# A nanobody on the hydrophobic face of a RelE/ParE toxin

The surface covered by this nanobody was a largely hydrophobic patch, made of an N-terminal strand and the helical segments beside it. It belonged to a type II toxin-antitoxin system RelE/ParE family toxin from a Deltaproteobacteria bacterium. All structures and binding effects described here were computed, and none was measured.

Target sequence: MKITLTEAFQRDAKTLAAPEQAALLEVLLKIPASLKDLHRHQGLGLRKIHASGVFEARVGLGLRIVFGYRENEIFLHRVGTHEDVRRYLKSL

Starting nanobody, numbered sequentially along the chain: QVQLQESGGGLVQPGGSLRLSCAASGFTSNLQIMRWYRQAPGEEREFVAFIIELLGIANYADSVKGRFTISRDNGKNTLYLQMNSLKPEDTAVYFCVAKQPLEPESWGQGTQVTVSS

Backbone model:
Amino acid sequence: MKITLTEAFQRDAKTLAAPEQAALLEVLLKIPASLKDLHRHQGLGLRKIHASGVFEARVGLGLRIVFGYRENEIFLHRVGTHEDVRRYLKSL
Amino acid sequence: QVQLQESGGGLVQPGGSLRLSCAASGFTSNLQIMRWYRQAPGEEREFVAFIIELLGIANYADSVKGRFTISRDNGKNTLYLQMNSLKPEDTAVYFCVAKQPLEPESWGQGTQVTVSS
Repeated sequence: MKITLTEAFQRDAKTLAAPEQAALLEVLLKIPASLKDLHRHQGLGLRKIHASGVFEARVGLGLRIVFGYRENEIFLHRVGTHEDVRRYLKSL
Repeated sequence: QVQLQESGGGLVQPGGSLRLSCAASGFTSNLQIMRWYRQAPGEEREFVAFIIELLGIANYADSVKGRFTISRDNGKNTLYLQMNSLKPEDTAVYFCVAKQPLEPESWGQGTQVTVSS
């Protein structure tokens, strides 16, 4: 499975505190399995949030990750608070 | 299957430097979490450092911050640990560890680092 990211996602990830970065890593490792078998959501709260194929998952207690998934590729868009994600979705 | 081979261990005096290498092959994802762990005799394995090059993230155990640097070589699947200002407490077998999605952790065989006067 290939993972692609934007400079925006890189900036988001780098601004996170160390515990939040650790939580992000845990989630990134779990997303591919959860996409292949929905019974393995592993507490991620994974759901499709936009008709264009955009998905959301939980990262720790206060963060969300937004990504696209198609043809066995994952496209990381943003990671941030619920408000950050809501703002991103409005800009689509 | 990911295969890992460490090298670069040896005997060094306190205050000295050493660079460990880990040759890696068999990755199936571009998300690769690479770590160094170490184990001294009679002790549990201890986290040293990790790097996720895809995200531009590296982190270190408090005991090695400012002295050790984890890195990867451009164009090669080689992981490095630059160890400076070495102390007797750094004496251990150092392990390279790789994790990617959908696969179990892979461990190298380890390389001995001995810091002694």

In the starting model, the binder's CDR1 held the target's N-terminal backbone through hydrogen bonds from Ser29 and Asn30, while its Leu31 and Ile33 lay on aliphatic side chains. CDR2 spanned strand and helices, and CDR3 covered target Leu29, Pro32 and Ala33. Each mutant was made from the best design so far, the incumbent, and compared with it.

## The loops across strand and helices

Following L31N and P101D, the target was predicted to be bound far worse than by the incumbent. Binder Leu31 had bridged target Ile3 and Leu28, and Pro101 in CDR3 had rested on target Leu29 and Pro32. The mutant could not be placed reliably. An amide and a carboxylate were probably poor partners for these nonpolar residues, although their effects could not be separated.

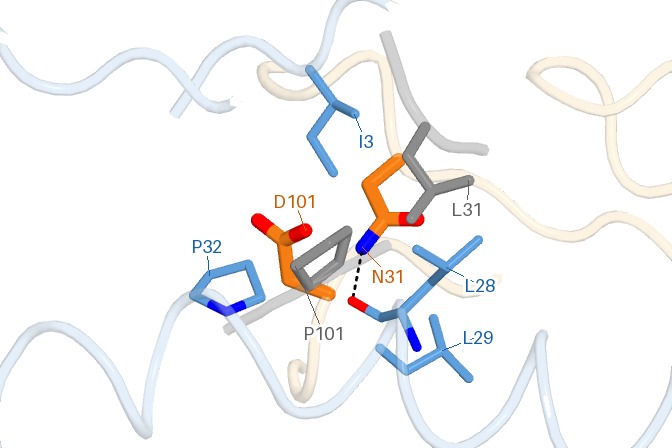
L31N and P101D beside target Ile3, Leu28, Leu29 and Pro32, with old side chains in gray, new ones in orange and target residues in blue. Each close-up shows one of several predicted models, with close polar atoms joined by dashes; only those that persist from model to model count as bonds in the text.

Binding was modelled for I52W and I57T in CDR2, which together neither helped nor hurt. Binder Ile52 had touched target Leu25, and the tryptophan reached Leu24 and Leu28 as well. Binder Thr57 replaced packing against target Gln21 with a hydrogen bond. Elsewhere, gains included a salt bridge from binder Arg35 to target Glu26, but binder Asn30 and Leu54 lost their packing on target Ile3. Gains and losses may have cancelled, and the incumbent stayed.

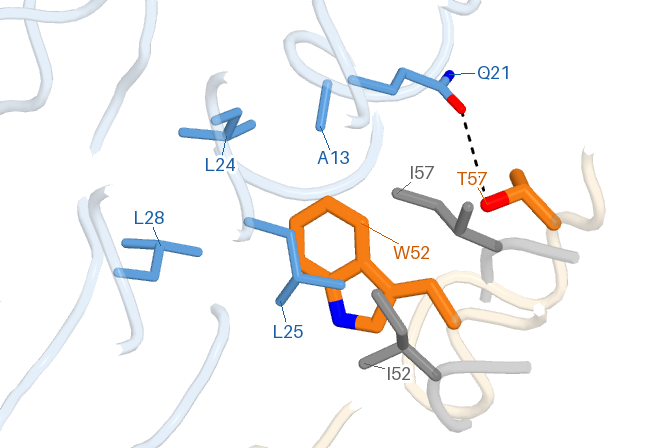
I52W and I57T with target Ala13, Gln21, Leu24, Leu25 and Leu28.

When I52H and P101V were introduced, predicted binding was greatly weakened. The original residues had covered target Leu25, Leu29 and Pro32, and no dependable complex emerged without them. Histidine may have been too polar for target Leu25, or CDR3 may have needed the backbone restraint of proline.

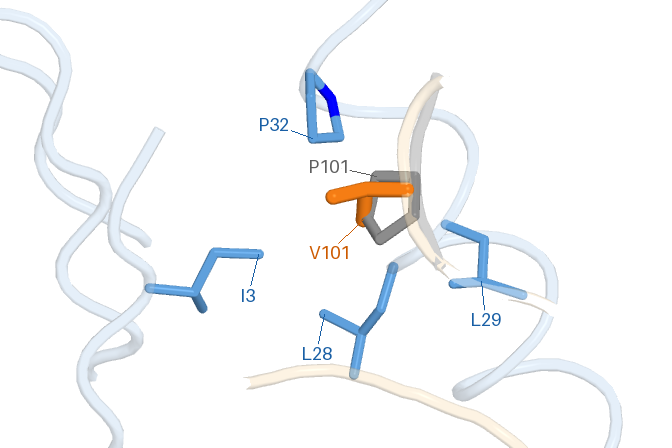
P101V among target Ile3, Leu28, Leu29 and Pro32.

N30R with L54Y was expected to weaken binding severely. Binder Asn30 had lain against target Ile3 and bonded to its backbone, while binder Leu54 had covered target Ile3 and Leu5. Both replacements were larger and might have crowded the strand, but the mutant's position was too uncertain to show this.

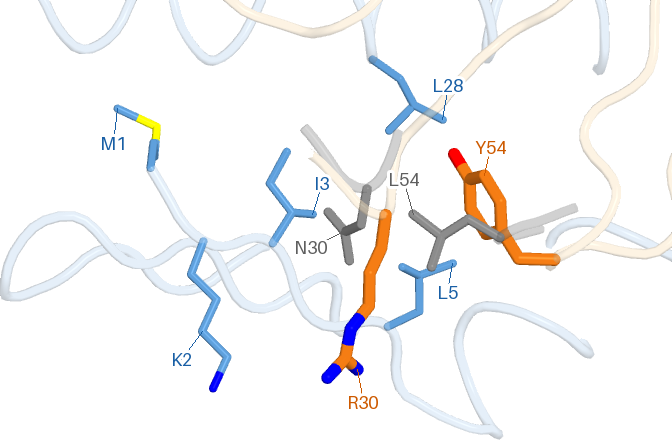
L54Y and N30R near target Met1, Lys2, Ile3, Leu5 and Leu28.

Following L31P and L55Q, the target was expected to be held far less well. Binder Leu31 and Leu55 had shared target Leu28, with Leu55 also meeting target Phe9. The mutant had no well-defined binding mode. Proline could have distorted CDR1, and glutamine would have brought a polar group into a hydrocarbon cluster; either might have sufficed.

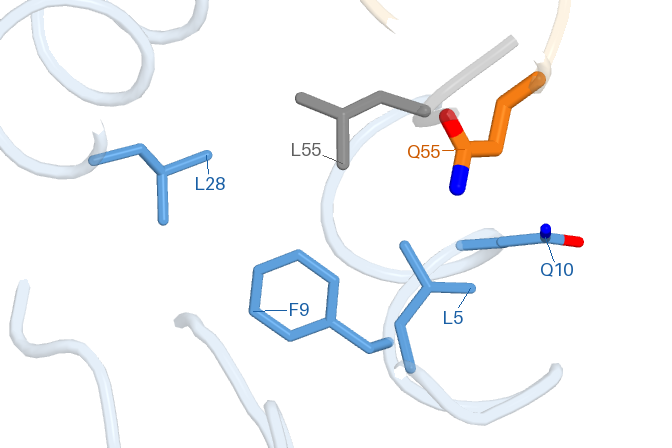
L55Q, with the mutant laid onto the earlier design's pose, beside target Leu5, Phe9, Gln10 and Leu28.

## CDR3 along the helix

Binding was computed for P101V and L102R, which hurt it badly. Binder Pro101 and Leu102 had formed a continuous nonpolar cover over target Leu29, Pro32 and Ala33, and the mutant found no convincing placement. Losing the proline was again a possible cause, as was setting a charged arginine against target proline and alanine.

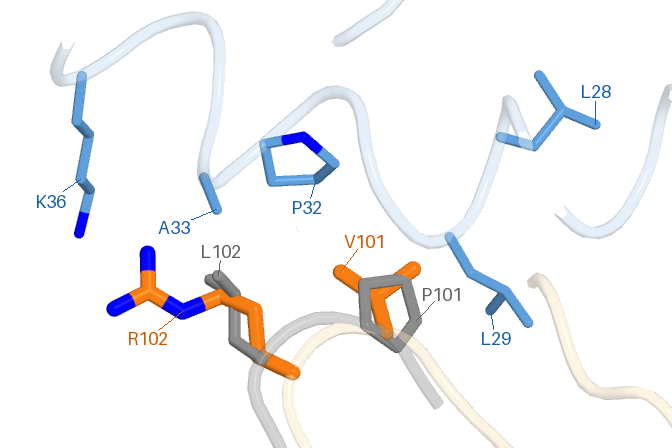
L102R and P101V with target Leu28, Leu29, Pro32, Ala33 and Lys36.

When K99Q was introduced alone, predicted binding improved, and the mutant became the incumbent. Binder Gln99 leaned on target Leu29 just as the lysine had, so the benefit may have come from removing a charge beside a hydrophobic residue. Farther away, binder Ile57 gained contact with target Ala13, and binder Asn59 formed a hydrogen bond to target Gln21.

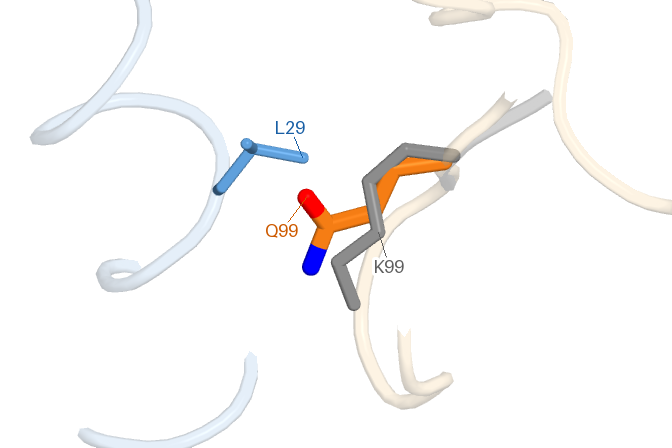
K99Q next to target Leu29.

## CDR1 between strand and helix

L31I was expected to weaken binding sharply. Binder Leu31 had sat between target Ile3 and Leu28, yet its isomer gave no trustworthy complex. Isoleucine is similarly hydrophobic but branches closer to the backbone, which suggested that this site depended on shape as well as nonpolar character.

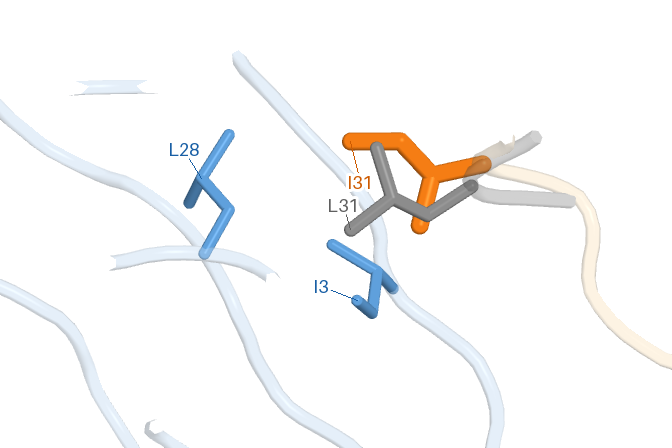
L31I beside target Ile3 and Leu28.

Following L31K, the target was predicted to be bound much more weakly, with no settled orientation for the nanobody. The methylene chain of lysine apparently could not reproduce the fit of leucine's forked tip against target Ile3 and Leu28, and its charge would have been costly to bury.

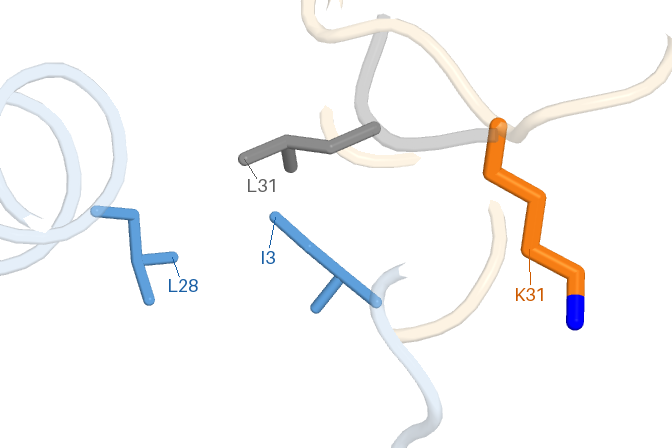
L31K beside target Ile3 and Leu28.

Binding was modelled for N30M and R35Q, which harmed it greatly. Binder Asn30 had bonded to the target strand, whereas binder Arg35 had only grazed target Leu25 and Leu29. With no reliable structure for the mutant, these contacts did not reveal which mutation was responsible.

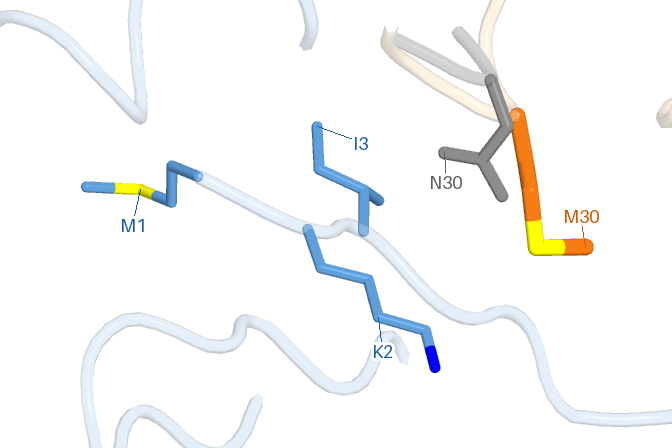
N30M near target Met1, Lys2 and Ile3.

## The rim around the target's N-terminus

When L102F was introduced, computed binding was weakened. The binder's new ring kept the leucine's contacts with target Pro32 and Ala33 and extended to Met1 and Lys36, but the distant hydrogen bond between binder Asn59 and target Gln21 disappeared. The rigid ring may have shifted the way the nanobody sat, offsetting its wider reach.

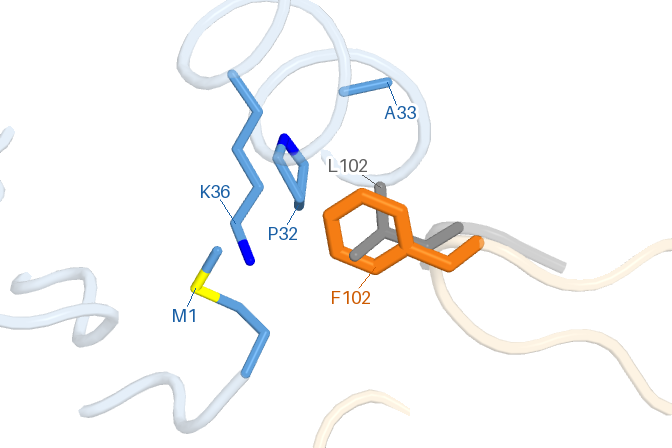
L102F with target Met1, Pro32, Ala33 and Lys36.

N30V with E53V was expected to improve binding, and both were carried forward. Binder Val30 gave up the hydrogen bond to the backbone of target Ile3 and only brushed Ile3 and Leu5, so that bond appeared dispensable. Binder position 53 had no persistent contact before or after. The gains lay elsewhere: binder Leu55 met target Leu5 and Gln10, and binder Pro101 met target Ile3. The loops may have settled differently, but neither mutation could be credited alone.

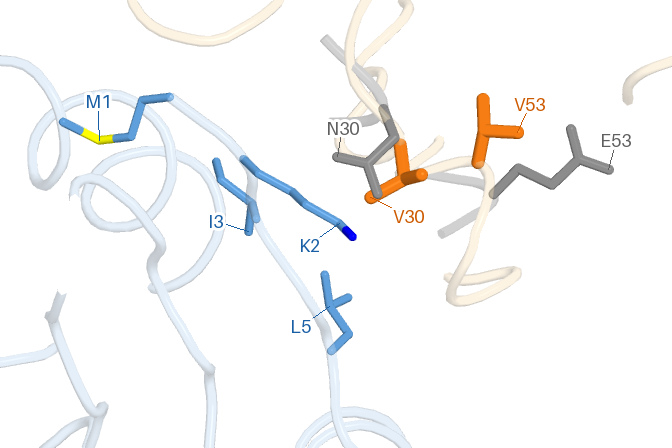
N30V and E53V with target Met1, Lys2, Ile3 and Leu5.

## The helical face and its borders

Following I33V and L102N, the target was predicted to be bound far worse than by the incumbent. Binder Ile33 had lain on target Leu25 and Leu29, and binder Leu102 by then touched target Pro32, Ala33 and Lys36. The mutant's placement was unresolved. Shortening one side chain and making the other polar probably eroded the hydrophobic cover, in unknown proportions.

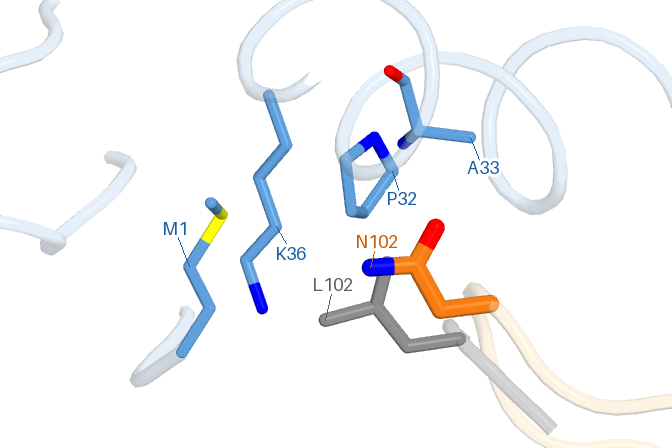
L102N near target Met1, Pro32, Ala33 and Lys36.

Binding was computed for F50W in CDR2, which helped it and gave a new incumbent. Binder Phe50 had contacted target Ala22 and Leu25, and the larger indole added Gln21. Binder Asn59 meanwhile lost its contact with target Ala18 and its hydrogen bond to target Gln21. Broader aromatic packing along the helix seemed to outweigh those losses.

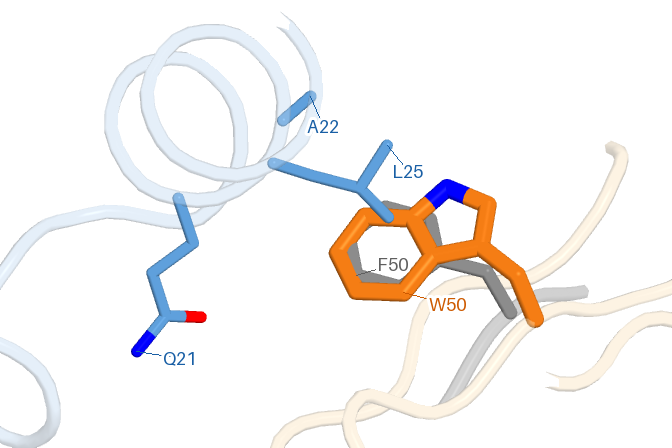
F50W against target Gln21, Ala22 and Leu25.

When L54I and L102M were introduced, predicted binding improved, and both were retained. Binder Ile54 kept the contact with target Leu5. Binder Met102 stayed on target Pro32 and Ala33 but left Lys36, while the neighbouring binder Pro101 regained target Leu29. A flexible, nonpolar methionine may have let CDR3 sit more closely, although the isoleucine could equally have contributed.

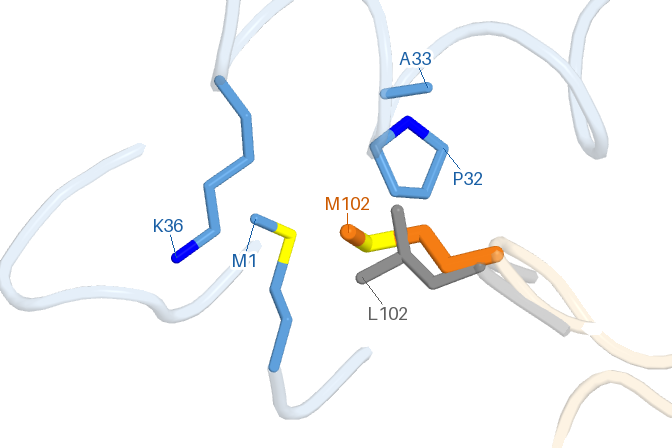
L102M among target Met1, Pro32, Ala33 and Lys36.

S29N with I52L was expected to weaken binding, and neither was kept. Binder Ser29 by then only skimmed target Ile3, and asparagine added a similarly faint contact with target Met1. Binder Leu52 met target Leu25 as the isoleucine had. These nearly unchanged contacts did not explain the decline.

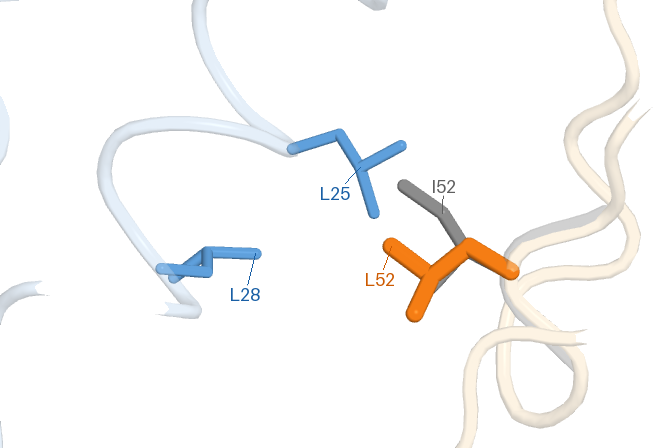
I52L beside target Leu25 and Leu28.

## The assembled interface

The best design overall carried N30V, F50W, E53V, L54I, K99Q and L102M. It was predicted to bind far better than the starting nanobody, and its interface was modelled with confidence.

Final sequence: QVQLQESGGGLVQPGGSLRLSCAASGFTSVLQIMRWYRQAPGEEREFVAWIIVILGIANYADSVKGRFTISRDNGKNTLYLQMNSLKPEDTAVYFCVAQQPMEPESWGQGTQVTVSS

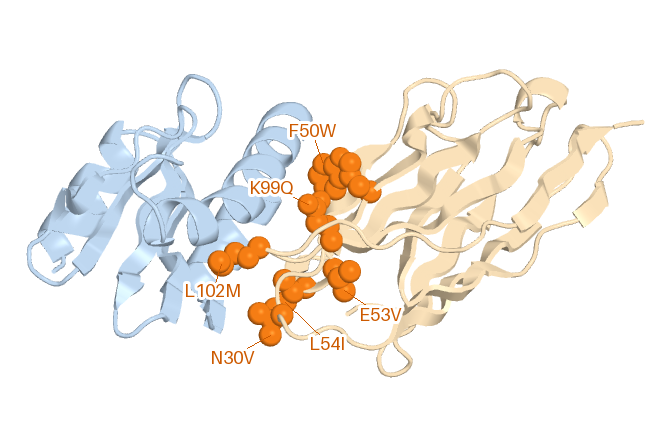
The whole final complex, with the target in pale blue, the binder in pale orange and the side chains that differ from the start as orange spheres.

## What the surface asked of a binder

The predictions favored a closely fitted nonpolar cover over target Ile3, Leu5, Leu25, Leu28, Leu29 and Pro32. On the binder, the clearest requirement was leucine at position 31, where even isoleucine was rejected. Binder Ile33, Ile52, Leu55 and Pro101 carried much of the remaining packing, although they were only ever changed alongside other residues. Binder Ile54 and Ile57 extended the cover to target Leu5 and to target Ala13, Lys14 and Gln21, respectively.

Around this core, the predictions favored a broad tryptophan at binder position 50, a neutral glutamine at 99, and a nonpolar, nonaromatic methionine or leucine at 102. Valines at 30 and 53 were favored as a pair, despite making little direct contact.

The changes to avoid were any tested replacement of binder Leu31, phenylalanine at 102 and, on the weaker evidence of paired mutations, loss of Pro101 or polar side chains at 52, 54, 55 and 102. Individual hydrogen bonds could be surrendered and extra contacts did not always help, so predicted binding appeared to depend most on the shape of the hydrophobic fit.